The starting design is a 124-residue nanobody modelled against an anti-sigma factor antagonist from Streptomycetaceae. All structures and binding effects here are computed estimates that await experimental confirmation.

Starting nanobody: ELQLVESGGGLVQAGGSLTVSCAASGYTFIIDELGWSRQAPGKERELVAGIYVNGIAAYADSVKGRFTISRDNAKNTLYLQMNSLKPEDTAMYYCAADGFDILNLRIDPDGDRWGQGTQVTVSG

Target: MTDDVRLSVGETSGPLAVARLDGELDMMSAPEVYVRATELLESHPHLVLDLSGVTFCDSTGFNVLLRLRRRVLEAEGWLALAAPPPKVGQLLALTGTEDVFAVYDSPAAAVAAHPGDDAGTTAAPRDTGRP

Computed backbone of the complex, before any changes:
Amino acid sequence: MTDDVRLSVGETSGPLAVARLDGELDMMSAPEVYVRATELLESHPHLVLDLSGVTFCDSTGFNVLLRLRRRVLEAEGWLALAAPPPKVGQLLALTGTEDVFAVYDSPAAAVAAHPGDDAGTTAAPRDTGRP
Amino acid sequence: ELQLVESGGGLVQAGGSLTVSCAASGYTFIIDELGWSRQAPGKERELVAGIYVNGIAAYADSVKGRFTISRDNAKNTLYLQMNSLKPEDTAMYYCAADGFDILNLRIDPDGDRWGQGTQVTVSG
């Protein structure tokens, strides 16, 4: 069974990546998930993490989300959680971290809410004779 | 560089009180979870108390009712007020921003974001 725990990269758009987590997020899987996600952050500091495929989550597995958020913020990026299953929602409430995470009903909603580009400039190209 | 620096340790008589603190520097954001661990000579490190950004806290049974964890989110500063100290509380106290599970009071032995520690010694 190749799908015990799997972080799969979906679409990317510049600094933004959408990734999906499938399987059980717990003490056994959390280290690999953390390593794989932090590797993704090297190229894509903005991450939408689709949790719709998570079939089990305990508090140890949930803690990996807090660790990832810290790493994303250290990289000056953005982390959103999409479609967390009820157990993840319960842990968000129990820990009081509902307001710390950007949470959306779907990956598409999270992508639509993304605050924009990491280049830091919105200035128009220098106009040297064009309209 | 991201750093955690503990301070406020010292020598105190049994029954006394002491407050240790931890300053997080180099962080441009509020840290989601912070904790205090301790390690006495010959013992494994244990999580003493942890606190989430919203103030929800948990304590090891050995310190409940005597220790209070608190945080100042604007400064990313963590405090541990220790009352009714016992010789058994003698340990190096460490601040941590990673590598622990507050709800289960568990430390990941491979956690990588510890401070250098501050010594608390309780005599008598």
């Amino acid at each position: 069974m190749t799908d015990d725990v799997r972080l799969s990269v979906g679409e990317t758009s510049g600094p933004l990546a959408v990734a999906r987590l499938d399987g059980e997020l717990d003490m056994m899987s959390a280290p690999e998930v953390y390593v794989r996600a932090t590797e993704l952050l090297e190229s894509h500091p903005h991450l939408v993490l689709d949790l719709s495929g998570v079939t089990f989550c305990d508090s140890t597995g949930f803690n990996v989300l807090l660790r990832l958020r810290r790493r994303v913020l250290e990289a000056e990026g953005w982390l959103a959680l999409a479609a967390p299953p009820p157990k993840v929602g319960q842990l968000l409430a129990l820990t009081g971290t509902e307001d710390v995470f950007a949470v959306y009903d779907s990956p598409a909603a999270a992508v639509a809410a993304h605050p924009g580009d990491d280049a830091g400039t919105t200035a128009a190209p220098r106009d040297t004779g064009r309209p | 560089e991201l750093q955690l620096v503990e301070s406020g340790g010292g020598l105190v008589q049994a029954g006394g009180s002491l407050t240790v603190s931890c300053a997080a520097s180099g962080y441009t954001f509020i840290i989601d979870e912070l904790g205090w661990s301790r390690q006495a000579p010959g013992k494994e490190r244990e999580l003493v108390a942890g606190i989430y950004v919203n103030g929800i806290a948990a304590y090891a049974d050995s310190v409940k009712g005597r220790f209070t964890i608190s945080r100042d989110n604007a400064k990313n500063t963590l405090y541990l007020q220790m009352n009714s100290l016992k010789p058994e509380d003698t340990a190096m106290y460490y601040c941590a921003a990673d590598g622990f599970d507050i709800l289960n009071l568990r430390i990941d032995p491979d956690g990588d974001r510890w401070g250098q520690g501050t010594q608390v010694t309780v005599s008598g």

Numbering runs sequentially along each chain, without an antibody scheme. All three binder loops meet a largely helical surface. In CDR1, D32 pairs with target R69. CDR2 rests against target T95 and G96. In CDR3, D98 pairs with target R67 and R70, while D101 and N104 hydrogen-bond to target S59. This design is the first running best, and every mutation is in the binder.

## Step 1

Is predicted binding worse or better with Y52E/D98P/R113Y?

Result: Far worse. Y52 had touched target T95, D98 had formed salt bridges with target R67 and R70, and R113 had paired with target E74. The variant cannot be placed reliably, and no single mutation can be blamed.

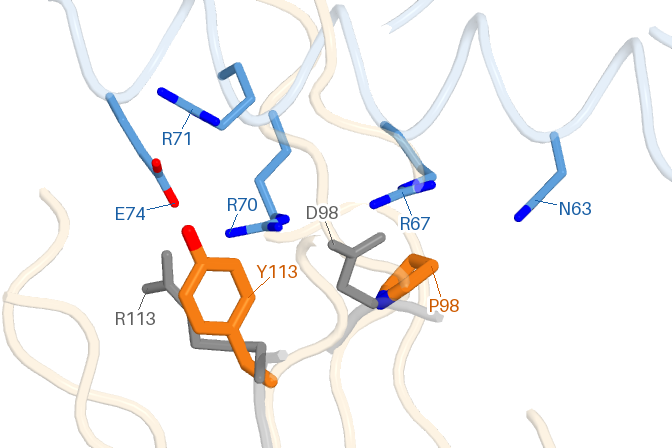
D98P/R113Y overlaid on the earlier pose near target R67, R70 and E74, with old side chains gray, new ones orange and target residues blue. The close-ups each come from a single predicted structure, whose polar contacts are dashed; a bond that most other predictions lack is treated as absent in the text.

## Step 2

Is the N54M/I56V variant predicted to bind less well than the running best?

Result: No, better binding is predicted, and both mutations are kept. M54 retains the contact with target G96, V56 settles against target T95, which isoleucine only grazed, and binder Y52 now reaches target T97. CDR2 may simply fit more closely.

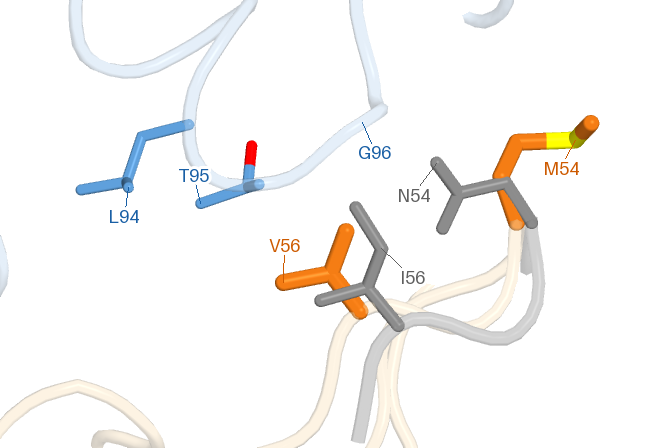
N54M/I56V beside target L94, T95 and G96.

## Step 3

Is V53R expected to enhance or reduce affinity?

Result: It is expected to reduce it, so V53 stays. Valine only brushed target G96, T97 and V100. Arginine lies against target V100 but also approaches target R69, where repulsion between positive charges probably outweighs the added contact.

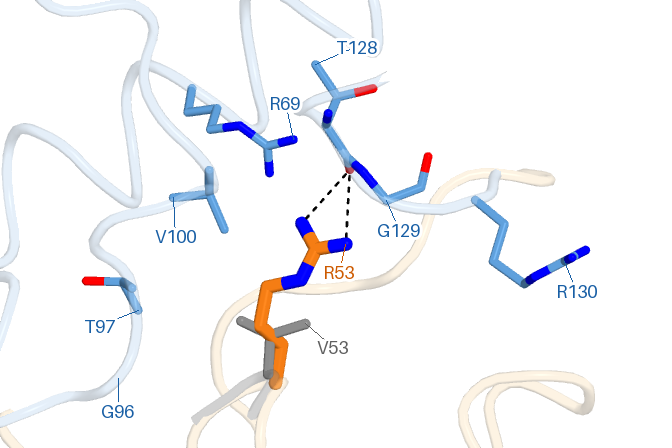
V53R near target R69, G96, T97 and V100.

## Step 4

Does D98H make modelled binding worse or better?

Result: Far worse, and it is dropped. No dependable binding geometry emerges. Aspartate had paired with target R67 and R70, and a mostly neutral histidine presumably cannot replace that attraction.

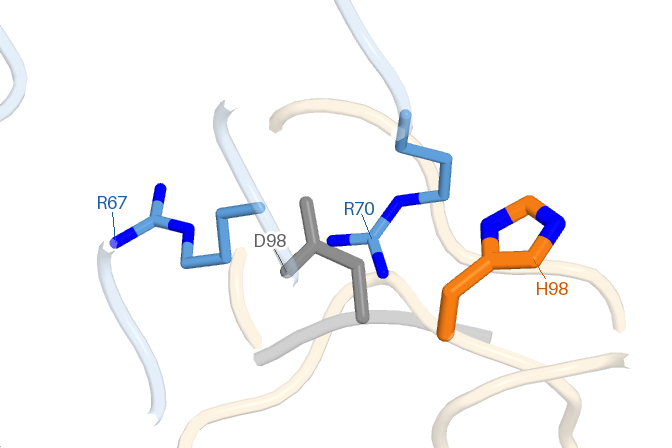
D98H with target R67 and R70.

## Step 5

Is D32N/N104L expected to give weaker binding than the running best?

Result: Yes, predicted binding is much weaker, and neither mutation is kept. N32 lacks the charge that paired D32 with target R69, and the L104 side chain cannot hydrogen-bond to target S59. Either loss could matter, and the variant's placement is uncertain.

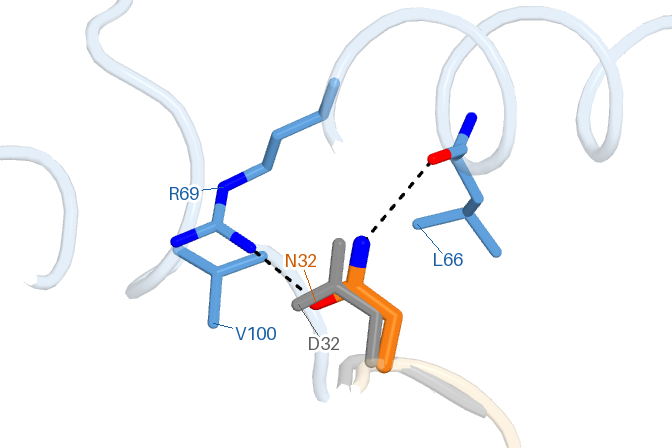
D32N near target L66, R69 and V100.

## Step 6

Is N104G predicted to raise or lower affinity?

Result: To lower it sharply, so N104 remains. Glycine removes the amide that bonded to target S59, and no convincing complex forms. This suggests that the bond matters, though glycine may also loosen the loop.

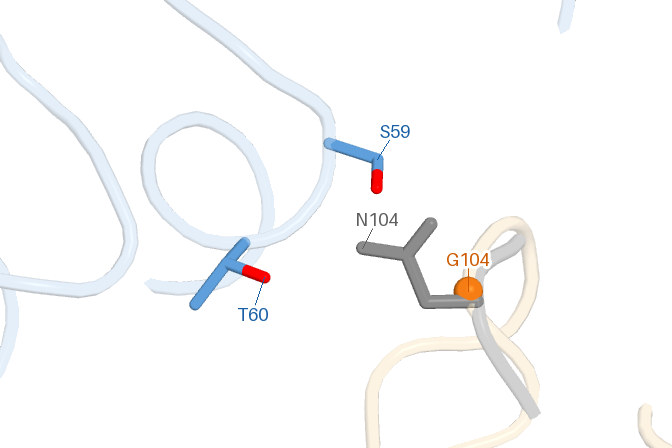
N104G overlaid on the earlier pose beside target S59 and T60.

## Step 7

Is computed binding worse or better with D32M/D101A?

Result: Far worse, and the pair is discarded. D32 had paired with target R69, and D101 had hydrogen-bonded to target S59 and T60. Nonpolar replacements cannot reproduce these interactions, which may be why the binder finds no clear position.

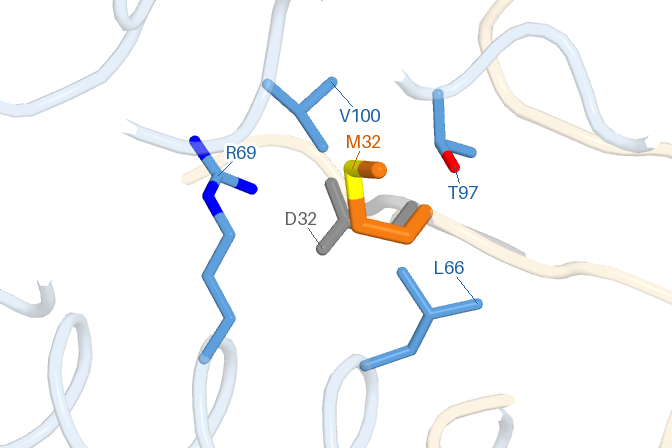
D32M overlaid on the earlier pose near target L66 and R69.

## Step 8

Would the E33R/L103D variant be expected to bind less well than the running best?

Result: Yes, its modelled binding is far weaker, so both mutations are set aside. E33 had touched target L66, and L103 had nestled against target S59, L94 and T95. The new contacts are uncertain. Aspartate may suit that partly hydrophobic patch poorly, and R33 adds positive charge opposite an arginine-rich helix.

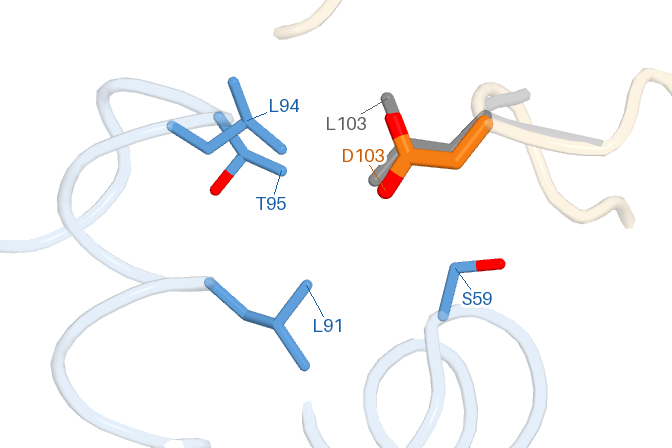
L103D overlaid on the earlier pose among target S59, L91, L94 and T95.

## Step 9

Is D98W/R113Q expected to enhance or reduce affinity?

Result: A large reduction is expected, and the running best stands. The variant has no trustworthy placement. Glutamine removes a positive charge near target R70, but tryptophan forfeits the salt bridges to target R67 and R70. Given D98H, losing the aspartate is the likelier cause.

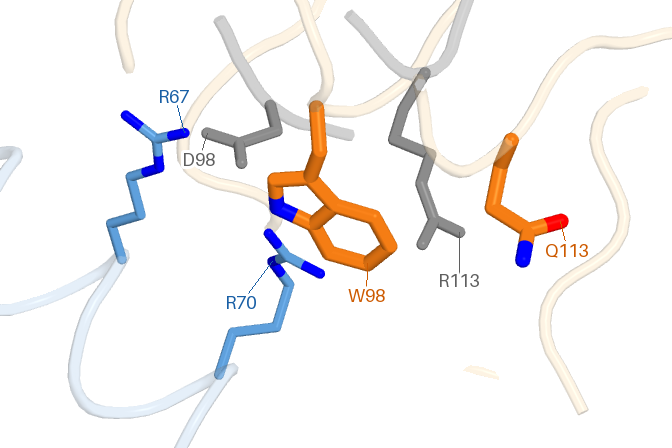
D98W/R113Q with target R67 and R70.

## Step 10

Does predicted binding get worse or better with Y52H/R106L?

Result: Much worse, so neither is retained. Y52 had spanned target L66, T95 and T97, while R106 only skimmed target M27. Losing the larger ring is a plausible cause, but it is not isolated, and the new arrangement is unresolved.

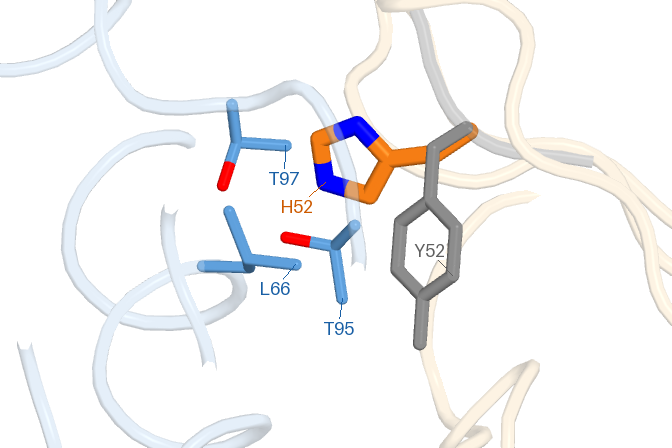
Y52H overlaid on the earlier pose near target L66, T95 and T97.

## Step 11

Would D101H be expected to weaken binding?

Result: Yes, a large loss is expected, and D101 stays. Aspartate had hydrogen-bonded to target S59 and T60, including the T60 backbone. Histidine yields no reliable complex, perhaps because its bulkier ring cannot match the geometry of a compact carboxylate.

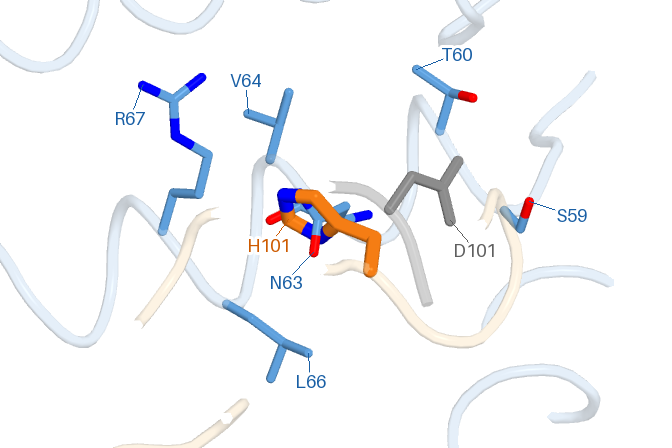
D101H overlaid on the earlier pose near target S59, T60 and N63.

## Step 12

Is F29Q/I30W predicted to raise or lower affinity?

Result: To lower it greatly, and both are dropped. F29 had lain across target R70, L73 and E74, while I30 hardly reached target R69. Lost hydrophobic contact or tryptophan's bulk could be responsible, but the structure is too uncertain to tell.

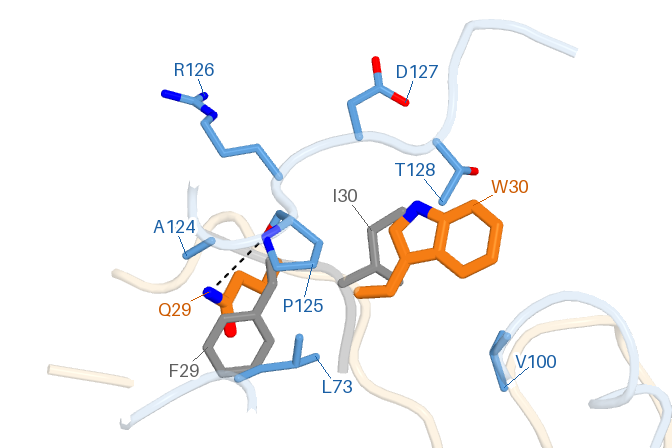
F29Q/I30W with target L73, V100 and A124 through T128.

## Step 13

Is modelled binding worse or better with T28Y/D32Q/M54S?

Result: Far worse, and none is kept. Position 28 has no lasting contact before or after, and S54 still meets target G96. Q32 touches target L66 and V100 but loses the salt bridge to target R69, and binder Y52 loses target L66. Together with steps 5 and 7, this points to the charge of D32, although it never changes alone.

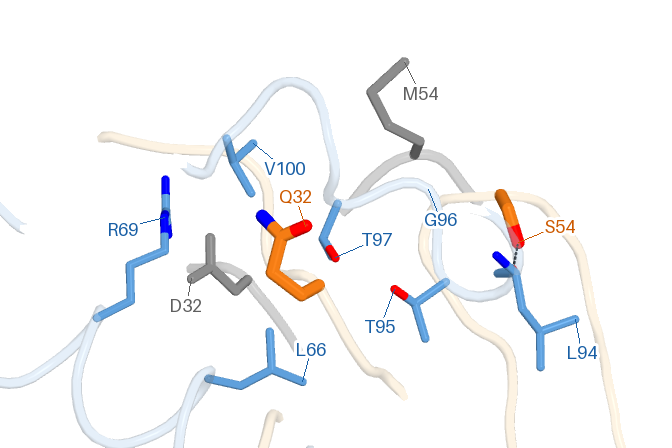
D32Q/M54S near target L66, R69, G96 and V100.

## Step 14

Is the E33M variant predicted to bind less well than the running best?

Result: No, it is predicted to bind better, and E33M joins N54M/I56V. Methionine keeps the contact with target L66 and adds target N63. A flexible nonpolar chain probably suits the leucine better than a glutamate with no salt bridge to the target.

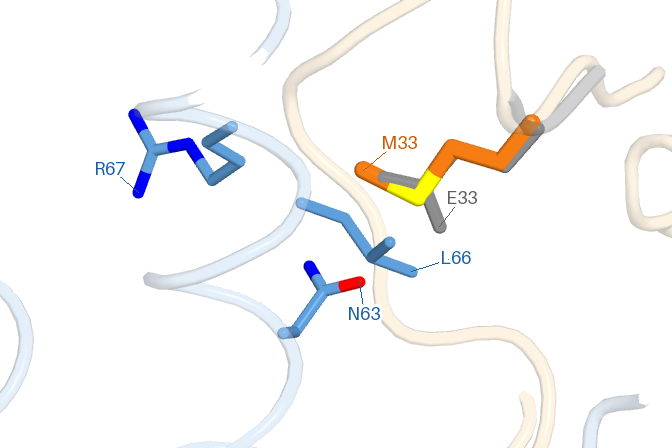
E33M beside target N63, L66 and R67.

## Step 15

Is F29V/M54T/R113Q expected to enhance or reduce affinity?

Result: It is expected to enhance it, and all three are kept. V29 retains target L73 and E74 but gives up target R70, which now hydrogen-bonds to binder Y27. T54 keeps target G96, bonds to the backbone of target T95 and reaches target T97, which binder Y52 releases. Position 113 has no persistent contact in either design. The new hydrogen bonds may explain the gain, but no mutation can take sole credit.

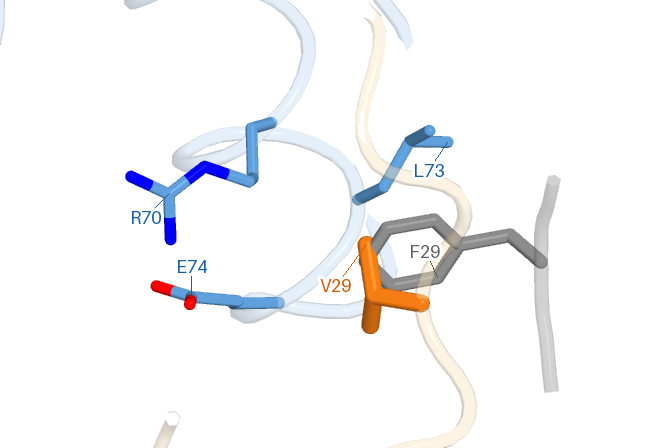
F29V beside target R70, L73 and E74.

## What the target wants

The overall best carries F29V/E33M/N54T/I56V/R113Q and is predicted to bind far better than the start, with a confidently modelled interface.

Final nanobody: ELQLVESGGGLVQAGGSLTVSCAASGYTVIIDMLGWSRQAPGKERELVAGIYVTGVAAYADSVKGRFTISRDNAKNTLYLQMNSLKPEDTAMYYCAADGFDILNLRIDPDGDQWGQGTQVTVSG

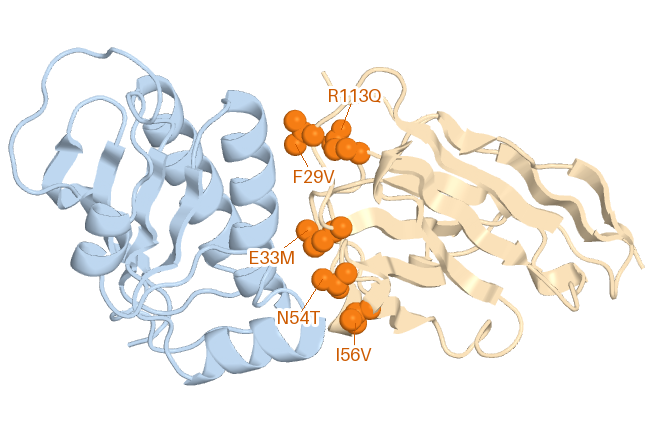
The final complex, with the target pale blue, the binder pale orange and side chains that differ from the start as orange spheres.

The predictions favor acidic binder residues opposite the target's arginines: D98 at target R67 and, on less direct evidence, D32 at target R69. They also favor compact hydrogen-bonding side chains, D101 and N104, at the target's S59 and T60 patch.

Around these anchors they favor uncharged contacts: M33 and Y52 on target L66, V56 on target T95, L103 on target L94 and V29 on target L73. Binder hydroxyl groups complete the fit, with T54 at the backbone of target T95 and Y27 at target R70 and E74. Of these surrounding residues, only M33 is supported by a single mutation.

The predictions argue against replacing the anchoring aspartates or N104, and against adding positive charge near target R69. More tentatively, they disfavor charged or more polar side chains at binder positions 29, 52 and 103.